Scientist: A tyrosine sits amid the helical site on our target, Mortality factor 4-like protein 1, offering both an aromatic ring and a hydroxyl. The target sequence is: MNRVDVKVKIHEELKPWLVDDWDLITRQKQLFYLPAKKNVDSILEDNANYKNSQGNIDNKEFAINEVVAGIKEYFNVMLGTQLLYKFERQQYAEILADHPDVPRSQVYGAPHLLRLFVRIGAMLAYTPLDEKSLALLLNYLHDFLKYLAKNSAIQRL

The starting minibinder, 90 residues long, is: MKTPSEKLKEAIESTDDPEVKHALADAFLIYILLKSLAKGGDKEKVKKAFNKFKKKIKKFAKKFSKKNPFFKKIFEALIEEFEEEILEDQ

Here is the predicted structure of the unmutated complex.
């Protein structure tokens, strides 16, 4: 699998959800309820705990806790500049005013985390990983996307 | 005393330039992915991948040093720390 195929594959997995997300926010003008009942920190922690408790993760292949911590930090950098539609920007400003000391990963939930995965897919296209390592990471990301899709029920205002 | 991750987080927080923040954040995530694979993976392939990553980071360092020479120093320090952590068994 080449790097262009990886980007396309991740985008195709997300595309149905991305279309629904776009329609909800931009056409129907509906916002997610914030703070999320299950925030990004909790989602990432639960996924890491689940993967670690399976006892089937080969220690020589993947450090799940480090990847999860990296995704959390990446989310906190990207949210305000890359992951919001225009209609969401006023809500974002209100959240910063109401929760000035709270990391955004503790306020936002699965819908915004799914948007981050589009950027992760694009970034993987230029990573220096070999094909075998990329396949392992892609497997993890696909499992995580399935988890998010099942648990990303839209919380409408 | 400070880890490469801690130094990178400080650098991200020290700038208001979105382009620099995004480049630093991308570099951080790539570093984490390489580190996570080095412990169980083929070290020769990880070393080869890290050398390609080094080239990309040096290009960012040159680009952003025109705005602020401090960023070149940060990027070069990160490369040295990443190399020590990725290529040495811990």
């Amino acid at each position: 699998m080449n790097r262009v195929d990886v980007k396309v594959k991740i985008h195709e997995e997300l595309k149905p959800w991305l279309v629904d997300d776009w329609d909800l926010i931009t056409r129907q003008k509906q916002l997610f309820y914030l703070p999320a009942k299950k925030n990004v920190d909790s989602i990432l922690e639960d996924n890491a705990n689940y993967k670690n408790s399976q006892g089937n993760i080969d220690n020589k292949e993947f450090a799940i806790n480090e990847v999860v911590a990296g995704i959390k930090e990446y989310f906190n950098v990207m949210l305000g500049t890359q992951l919001l539609y225009k209609f969401e920007r006023q809500q974002y400003a209100e959240i910063l005013a109401d929760h000035p000391d709270v990391p955004r990963s503790q306020v936002y939930g699965a819908p915004h985390l799914l948007r981050l995965f589009v950027r992760i897919g694009a970034m993987l296209a230029y990573t220096p990983l070999d094909e075998k390592s990329l396949a392992l990471l892609l497997n993890y990301l696909h499992d995580f996307l399935k988890y998010l899709a099942k648990n990303s029920a839209i919380q409408r205002l | 005393m400070k880890t490469p991750s801690e130094k990178l987080k400080e650098a991200i927080e020290s700038t208001d330039d979105p382009e620099v923040k995004h480049a630093l954040a991308d570099a951080f995530l790539i570093y984490i992915l390489l580190k996570s694979l080095a412990k169980g993976g083929d070290k020769e392939k990880v070393k080869k991948a890290f050398n390609k990553f080094k080239k990309k980071i040096k290009k960012f360092a040159k680009k952003f040093s025109k705005k602020n020479p401090f960023f070149k120093k940060i990027f070069e320090a990160l490369i040295e720390e990443f190399e020590e952590e990725i290529l040495e068994d811990q």

How do they meet?

Colleague: Every structure and outcome here is computed from models of the complex, not measured. The binder's second helix lies across that tyrosine, target Tyr74, with its first and third helices contributing at the flanks. Each candidate carries binder substitutions and is compared with the incumbent, the best design so far.

Scientist: What do p.Leu29Val and p.Ser36Leu do?

Colleague: Predicted affinity is essentially unchanged, so the starting design stays. In the second helix, the shorter Val29 keeps target Tyr74 and Met123 but loses Gly70, while Leu36 trades target Ala63 for Val67 and Tyr140. The pose shifts, and gains and losses may cancel.

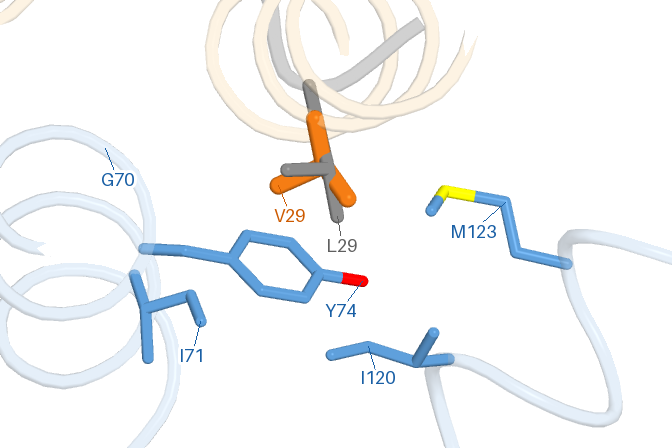
Close-up of p.Leu29Val, old side chain gray and new orange, with target Gly70, Tyr74 and Met123 in blue. Each close-up shows one of several predicted models, with close polar atoms joined by dashes; the description keeps to bonds found in a majority of the models.

Scientist: And p.Ile12Leu with p.Gly40Ala?

Colleague: The modelled interaction gets stronger, making this the incumbent. Leu12, in the first helix, rests on target Val77 as isoleucine did, and Ala40 has no lasting target contact. Both generally favor helices more than the residues they replace, but the contacts don't explain the gain.

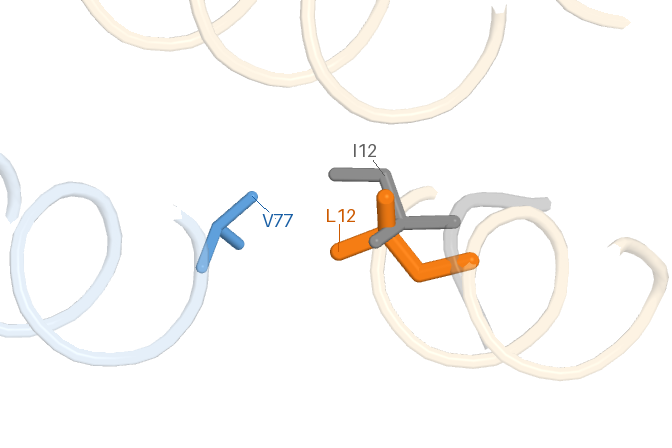
The p.Ile12Leu substitution beside target Val77.

Scientist: How about p.Asp26Asn, p.Leu29Asn and p.Phe53Tyr?

Colleague: Predicted affinity falls sharply, and no reliable pose emerges. Binder Asp26 had a hydrogen bond to target Tyr74 and a salt bridge to Arg119, which neutral asparagine cannot form. Binder Leu29 lay against target Tyr74, Ile120 and Met123, probably poor surroundings for an amide. Phe53, in the third helix, had no stable target contact.

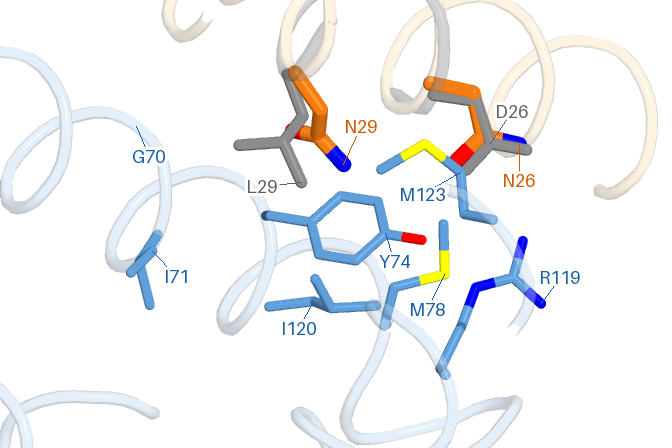
The p.Leu29Asn and p.Asp26Asn substitutions laid onto the earlier pose, with target Tyr74, Arg119, Ile120 and Met123.

Scientist: What about p.Lys9Glu and p.Ile32Leu?

Colleague: They are predicted to diminish binding greatly, leaving the placement uncertain. Binder Lys9 formed a salt bridge with target Glu73, so reversing its charge probably brings repulsion. Leucine's different branching might also disturb the fit Ile32 had against target Glu66 and Val67.

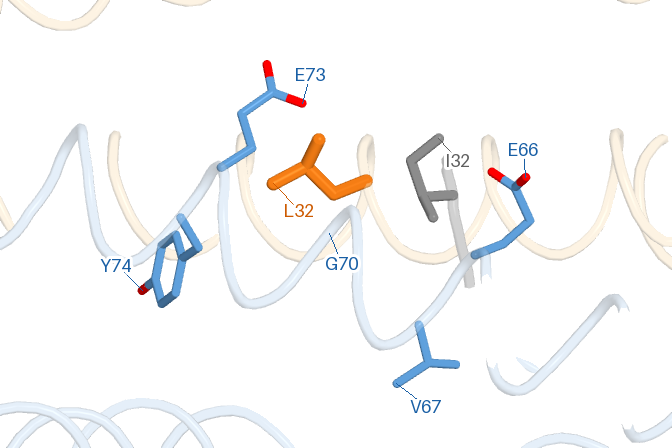
The p.Ile32Leu substitution with target Glu66, Val67 and Gly70.

Scientist: And p.Lys21Val with p.His22Val?

Colleague: The modelled interaction gets weaker. Position 21 only grazes the target either way. Binder His22 touched target Met78, Thr81 and Gln82 and hydrogen-bonded to Thr81. Valine, smaller and nonpolar, retains only Gln82, which may outweigh new contacts elsewhere.

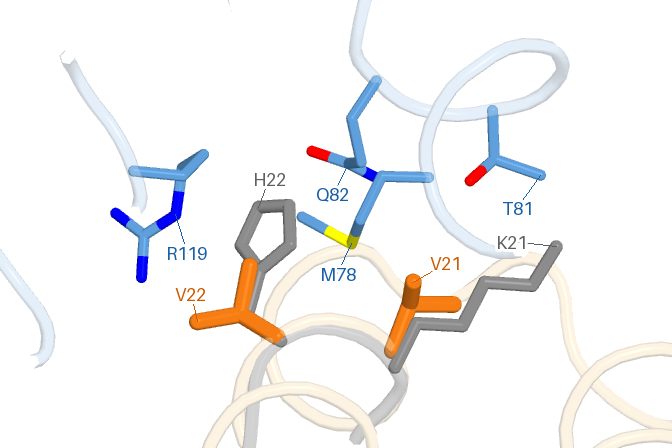
The p.His22Val and p.Lys21Val substitutions, the old binder laid onto the new pose, with target Met78, Thr81 and Gln82.

Scientist: What happens with p.Asp26Arg, p.Leu33Phe and p.Ala49Trp?

Colleague: Predicted affinity falls steeply, without a dependable pose. Arg26 puts a positive charge where aspartate paired with target Arg119. The others add bulk where binder Leu33 met target Val67 and Leu137, and where Ala49 brushed target Leu129. Their effects can't be separated.

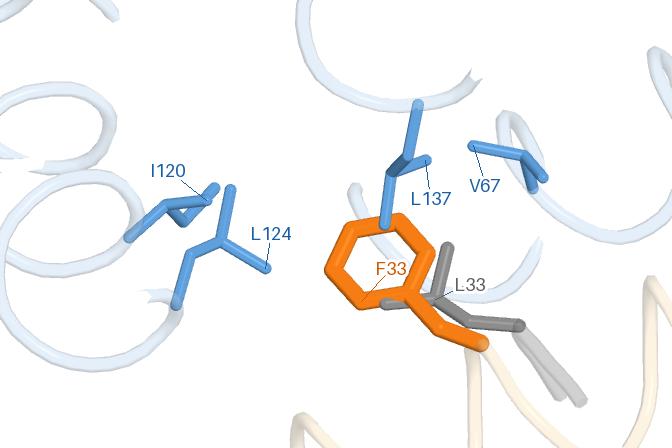
The p.Leu33Phe substitution among target Val67, Leu124 and Leu137.

Scientist: And p.Ser36Gly, p.Leu37Ile and p.Ala49His?

Colleague: The modelled interaction gets much weaker, with no convincing arrangement. Binder Ser36 sat against target Ala63, and Leu37 against target Leu136 and Leu137. Glycine and the beta-branched isoleucine could loosen this stretch of helix, while His49 enlarges a peripheral side chain.

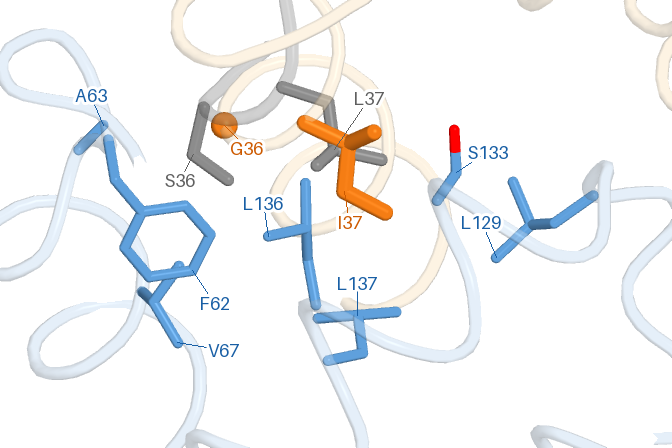
The p.Leu37Ile and p.Ser36Gly substitutions with target Ala63, Leu136 and Leu137.

Scientist: How does p.Leu33Gly with p.Leu37Tyr fare?

Colleague: It is predicted to diminish binding severely, and the pose is unresolved. Both binder leucines touched target Leu137. Glycine removes one nonpolar side chain entirely, and tyrosine may fit poorly in place of the other.

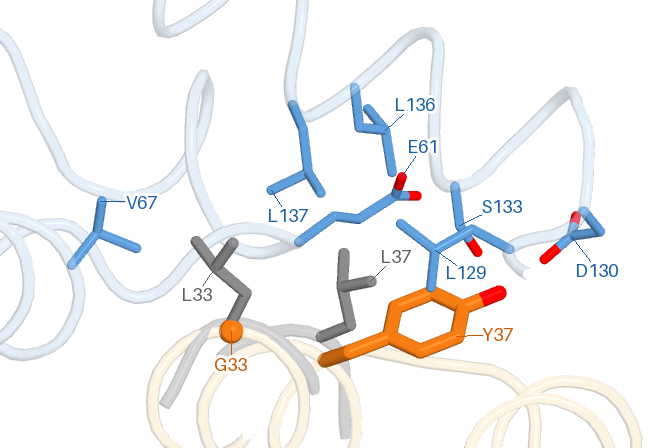
The p.Leu37Tyr and p.Leu33Gly substitutions laid onto the earlier pose, with target Val67, Leu136 and Leu137.

Scientist: What about p.Pro4Ile and p.Ile30Thr?

Colleague: Predicted affinity rises substantially, and this becomes the incumbent. Position 4 has no persistent target contact with either residue. Ile30 lay on target Met123 and Thr127, whereas the smaller Thr30 meets Pro128 in the target's loop. The binder repositions: its Ser5 hydrogen-bonds to target Glu73, while its Lys9 leaves Glu73 and approaches the like-charged target Arg104. The new seating may explain the gain, though neither substitution can be credited alone.

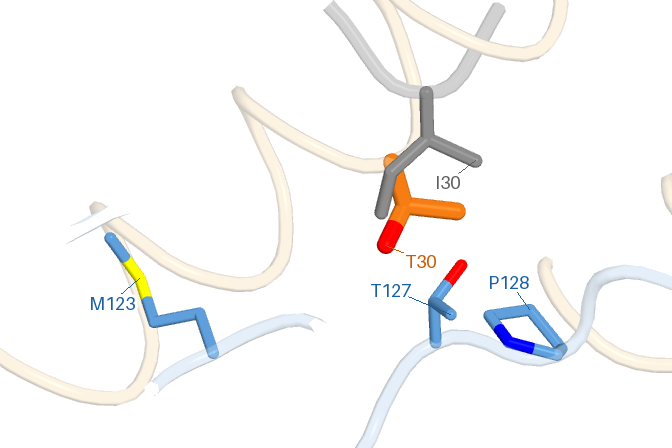
The p.Ile30Thr substitution with target Met123, Thr127 and Pro128.

Scientist: And p.Ile4Tyr with p.Leu33Ile?

Colleague: The modelled interaction gets far weaker. Tyr4 still lacks a steady target contact. Ile33 keeps target Leu137 and adds Phe62 and Leu129, but binder Ser36 loses a hydrogen bond to the backbone of target Glu66. The contacts don't readily explain so large a drop.

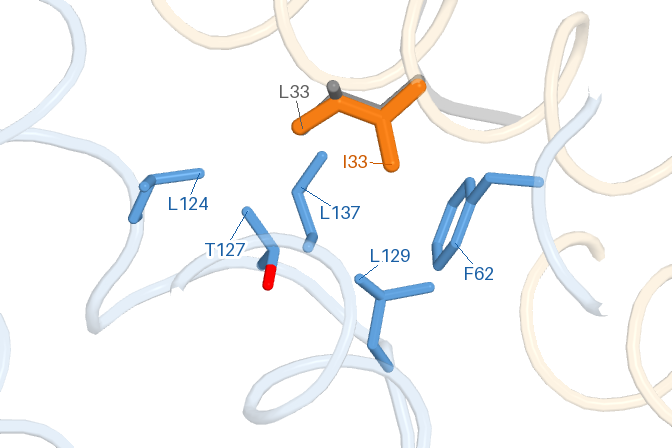
The p.Leu33Ile substitution with target Phe62, Leu129 and Leu137.

Scientist: What do p.Ile32Leu and p.Ala40Gly give?

Colleague: A large fall in predicted affinity, and no trustworthy pose. Binder Ile32 lay against target Gly70 and Glu73, while Ala40 skimmed target residues 60 to 63. Leu32 has now appeared in two much weaker models, suggesting that shape matters here, though it never came alone.

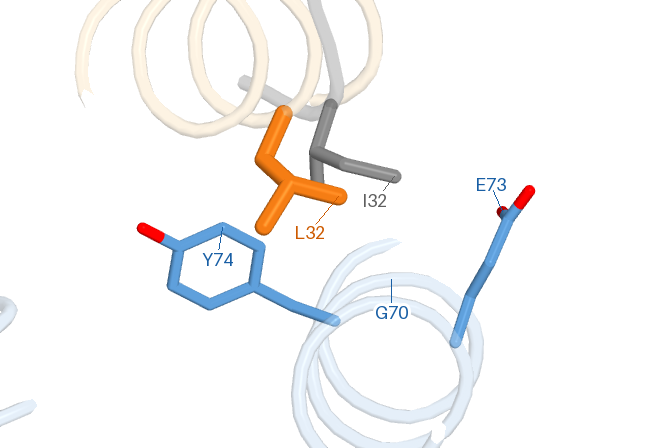
The p.Ile32Leu substitution laid onto the earlier pose, with target Gly70, Glu73 and Tyr74.

Scientist: How about p.Leu37His and p.Phe53Arg?

Colleague: They are predicted to diminish binding markedly, with no settled pose. Binder Leu37 only brushed target Glu61 and Ser133, and Phe53 target Pro128. Such light contacts explain little; polar replacements might instead disrupt the binder's own packing.

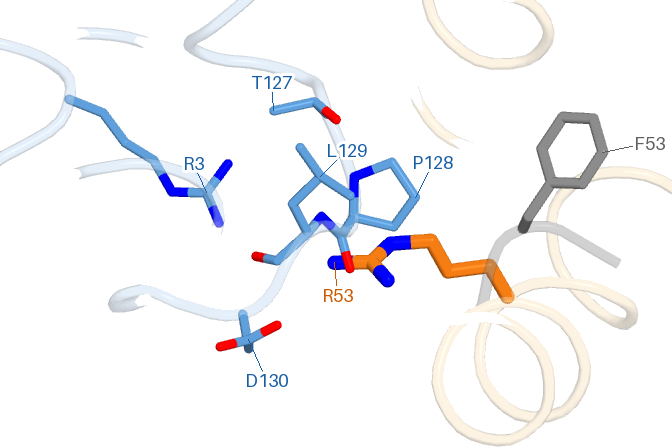
The p.Phe53Arg substitution laid onto the earlier pose, near target Thr127, Pro128 and Leu129.

Scientist: And p.Leu33His with p.Phe53Ala?

Colleague: Predicted affinity falls a long way, and the placement is unclear. Histidine brings polar nitrogens where binder Leu33 met target Leu137, probably a mismatch. Ala53 removes a ring that scarcely reached the target.

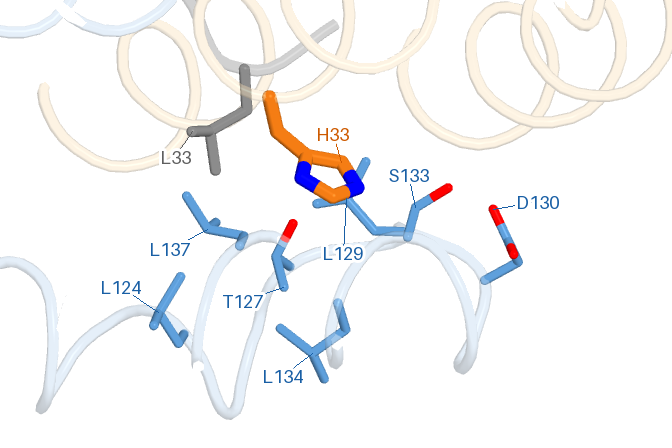
The p.Leu33His substitution laid onto the earlier pose, with target Leu124, Leu129 and Leu137.

Scientist: What about p.Leu8Phe, p.Leu29Met and p.Phe53Leu?

Colleague: The modelled interaction gets much weaker. Met29 keeps leucine's target partners, Tyr74, Ile120 and Met123. Position 8 still grazes target Val77, and Leu53 loses a faint touch on target Pro128. These modest contact changes leave the drop unexplained.

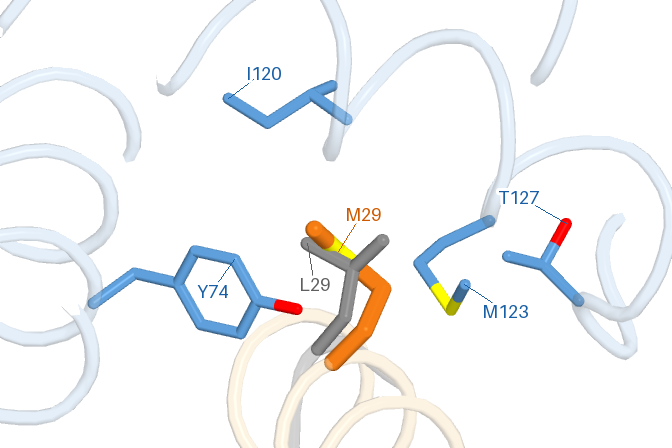
The p.Leu29Met substitution with target Tyr74, Ile120 and Met123.

Scientist: And p.Leu29Glu with p.Lys39Asp?

Colleague: Predicted affinity falls heavily, without a credible pose. Glu29 would bury a charge in leucine's nonpolar niche, and Asp39 would put an acid where lysine lay against target Glu66. Either could be costly.

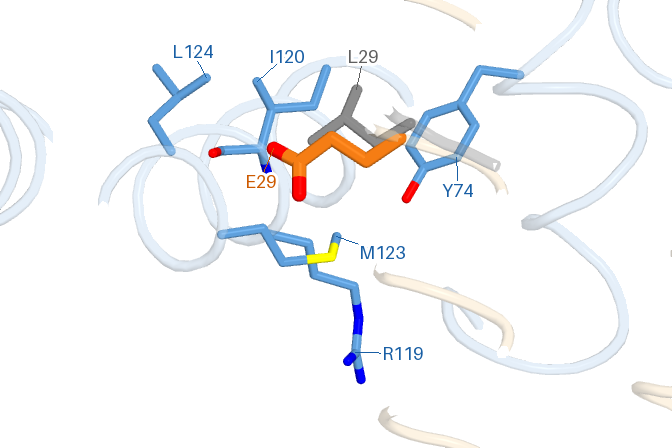
The p.Leu29Glu substitution laid onto the earlier pose, with target Tyr74, Ile120 and Met123.

Scientist: What comes of p.Leu33Asn and p.Lys45His?

Colleague: They are predicted to diminish binding greatly, and the pose is uncertain. His45, in the third helix, might ease lysine's repulsion from target Lys132, but Asn33 offers target Leu137 a small polar group in place of leucine, plausibly the greater cost.

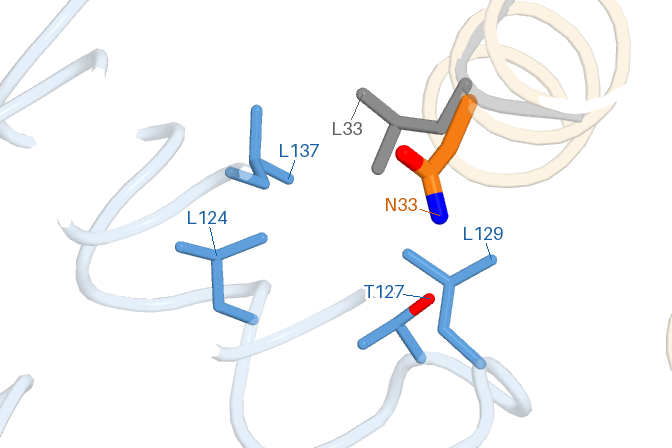
The p.Leu33Asn substitution laid onto the earlier pose, with target Leu124, Leu129 and Leu137.

Scientist: How about p.Leu8Tyr, p.Ala25Val and p.Leu29Pro?

Colleague: The modelled interaction gets far weaker, with no reliable arrangement. Binder Ala25 nestled against target Met78, its backbone hydrogen-bonded to target Tyr74, so valine may crowd it. Pro29 likely distorts the second helix while giving up leucine's packing. Leu8 was only marginally in contact with target Val77.

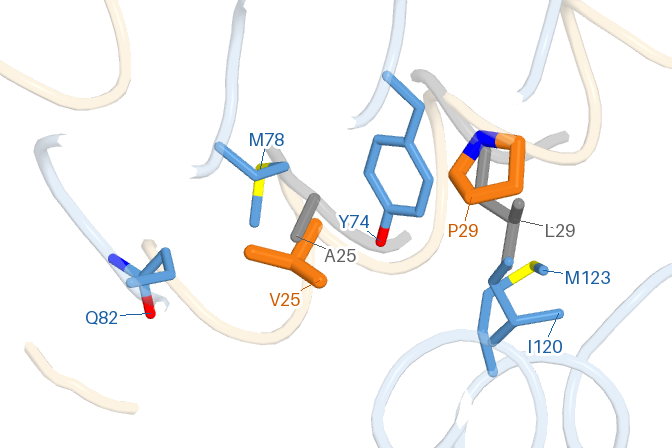
The p.Leu29Pro and p.Ala25Val substitutions with target Tyr74, Met78 and Met123.

Scientist: And p.Lys9Glu, p.Leu33Phe and p.Lys35Arg?

Colleague: Together they are predicted to boost binding, and this candidate becomes the incumbent. Glu9 replaces the repulsion from target Arg104 with a salt bridge. Phe33 keeps target Leu137 and also reaches Leu124, while Arg35 preserves lysine's salt bridge to target Glu73. Glu9 and Phe33 each appeared earlier in much weaker models, but with other companions and before the pose shifted, when position 9 faced an acid.

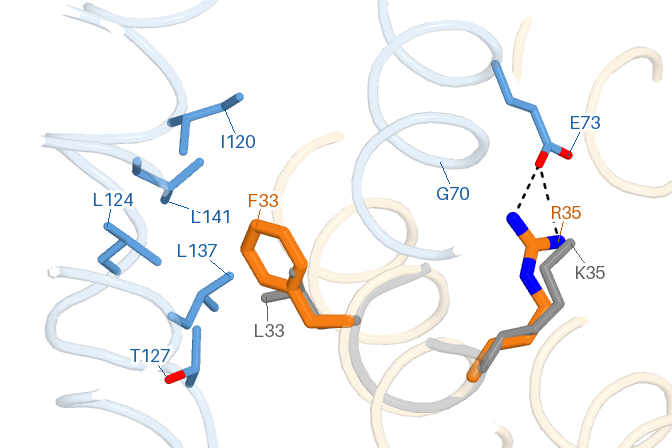
The p.Leu33Phe and p.Lys35Arg substitutions with target Glu73, Leu124 and Leu137.

Scientist: Which design is best overall?

Colleague: That last one, with a confidently modelled interface and predicted affinity far above the start. It carries p.Pro4Ile, p.Lys9Glu, p.Ile12Leu, p.Ile30Thr, p.Leu33Phe, p.Lys35Arg and p.Gly40Ala. Its sequence is: MKTISEKLEEALESTDDPEVKHALADAFLTYIFLRSLAKAGDKEKVKKAFNKFKKKIKKFAKKFSKKNPFFKKIFEALIEEFEEEILEDQ

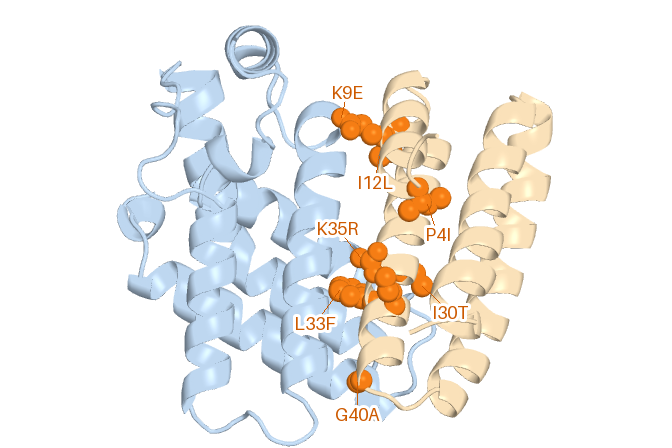
The final complex, target pale blue and binder pale orange, with side chains that differ from the start as orange spheres.

Scientist: So what does this target want from a binder?

Colleague: The predictions favor a helix with a nonpolar face. Binder Ala25, Phe28, Leu29 and Ile32 surround target Tyr74, with Leu29 reaching Ile120 and Met123, and Phe33 covers target Leu124 and Leu137. The small Thr30 meets target Pro128. Around that core, they favor complementary charges: binder Glu9 for target Arg104, Arg35 for Glu73, and Lys45 for Asp130.

Because substitutions came in groups, the warnings are inferences. The predictions disfavor polar or helix-breaking residues at binder positions 29 and 33, leucine at 32, and replacing Leu37 or Phe53. They also suggest avoiding like charges across the interface, judged by the target residue each position faces in the current pose.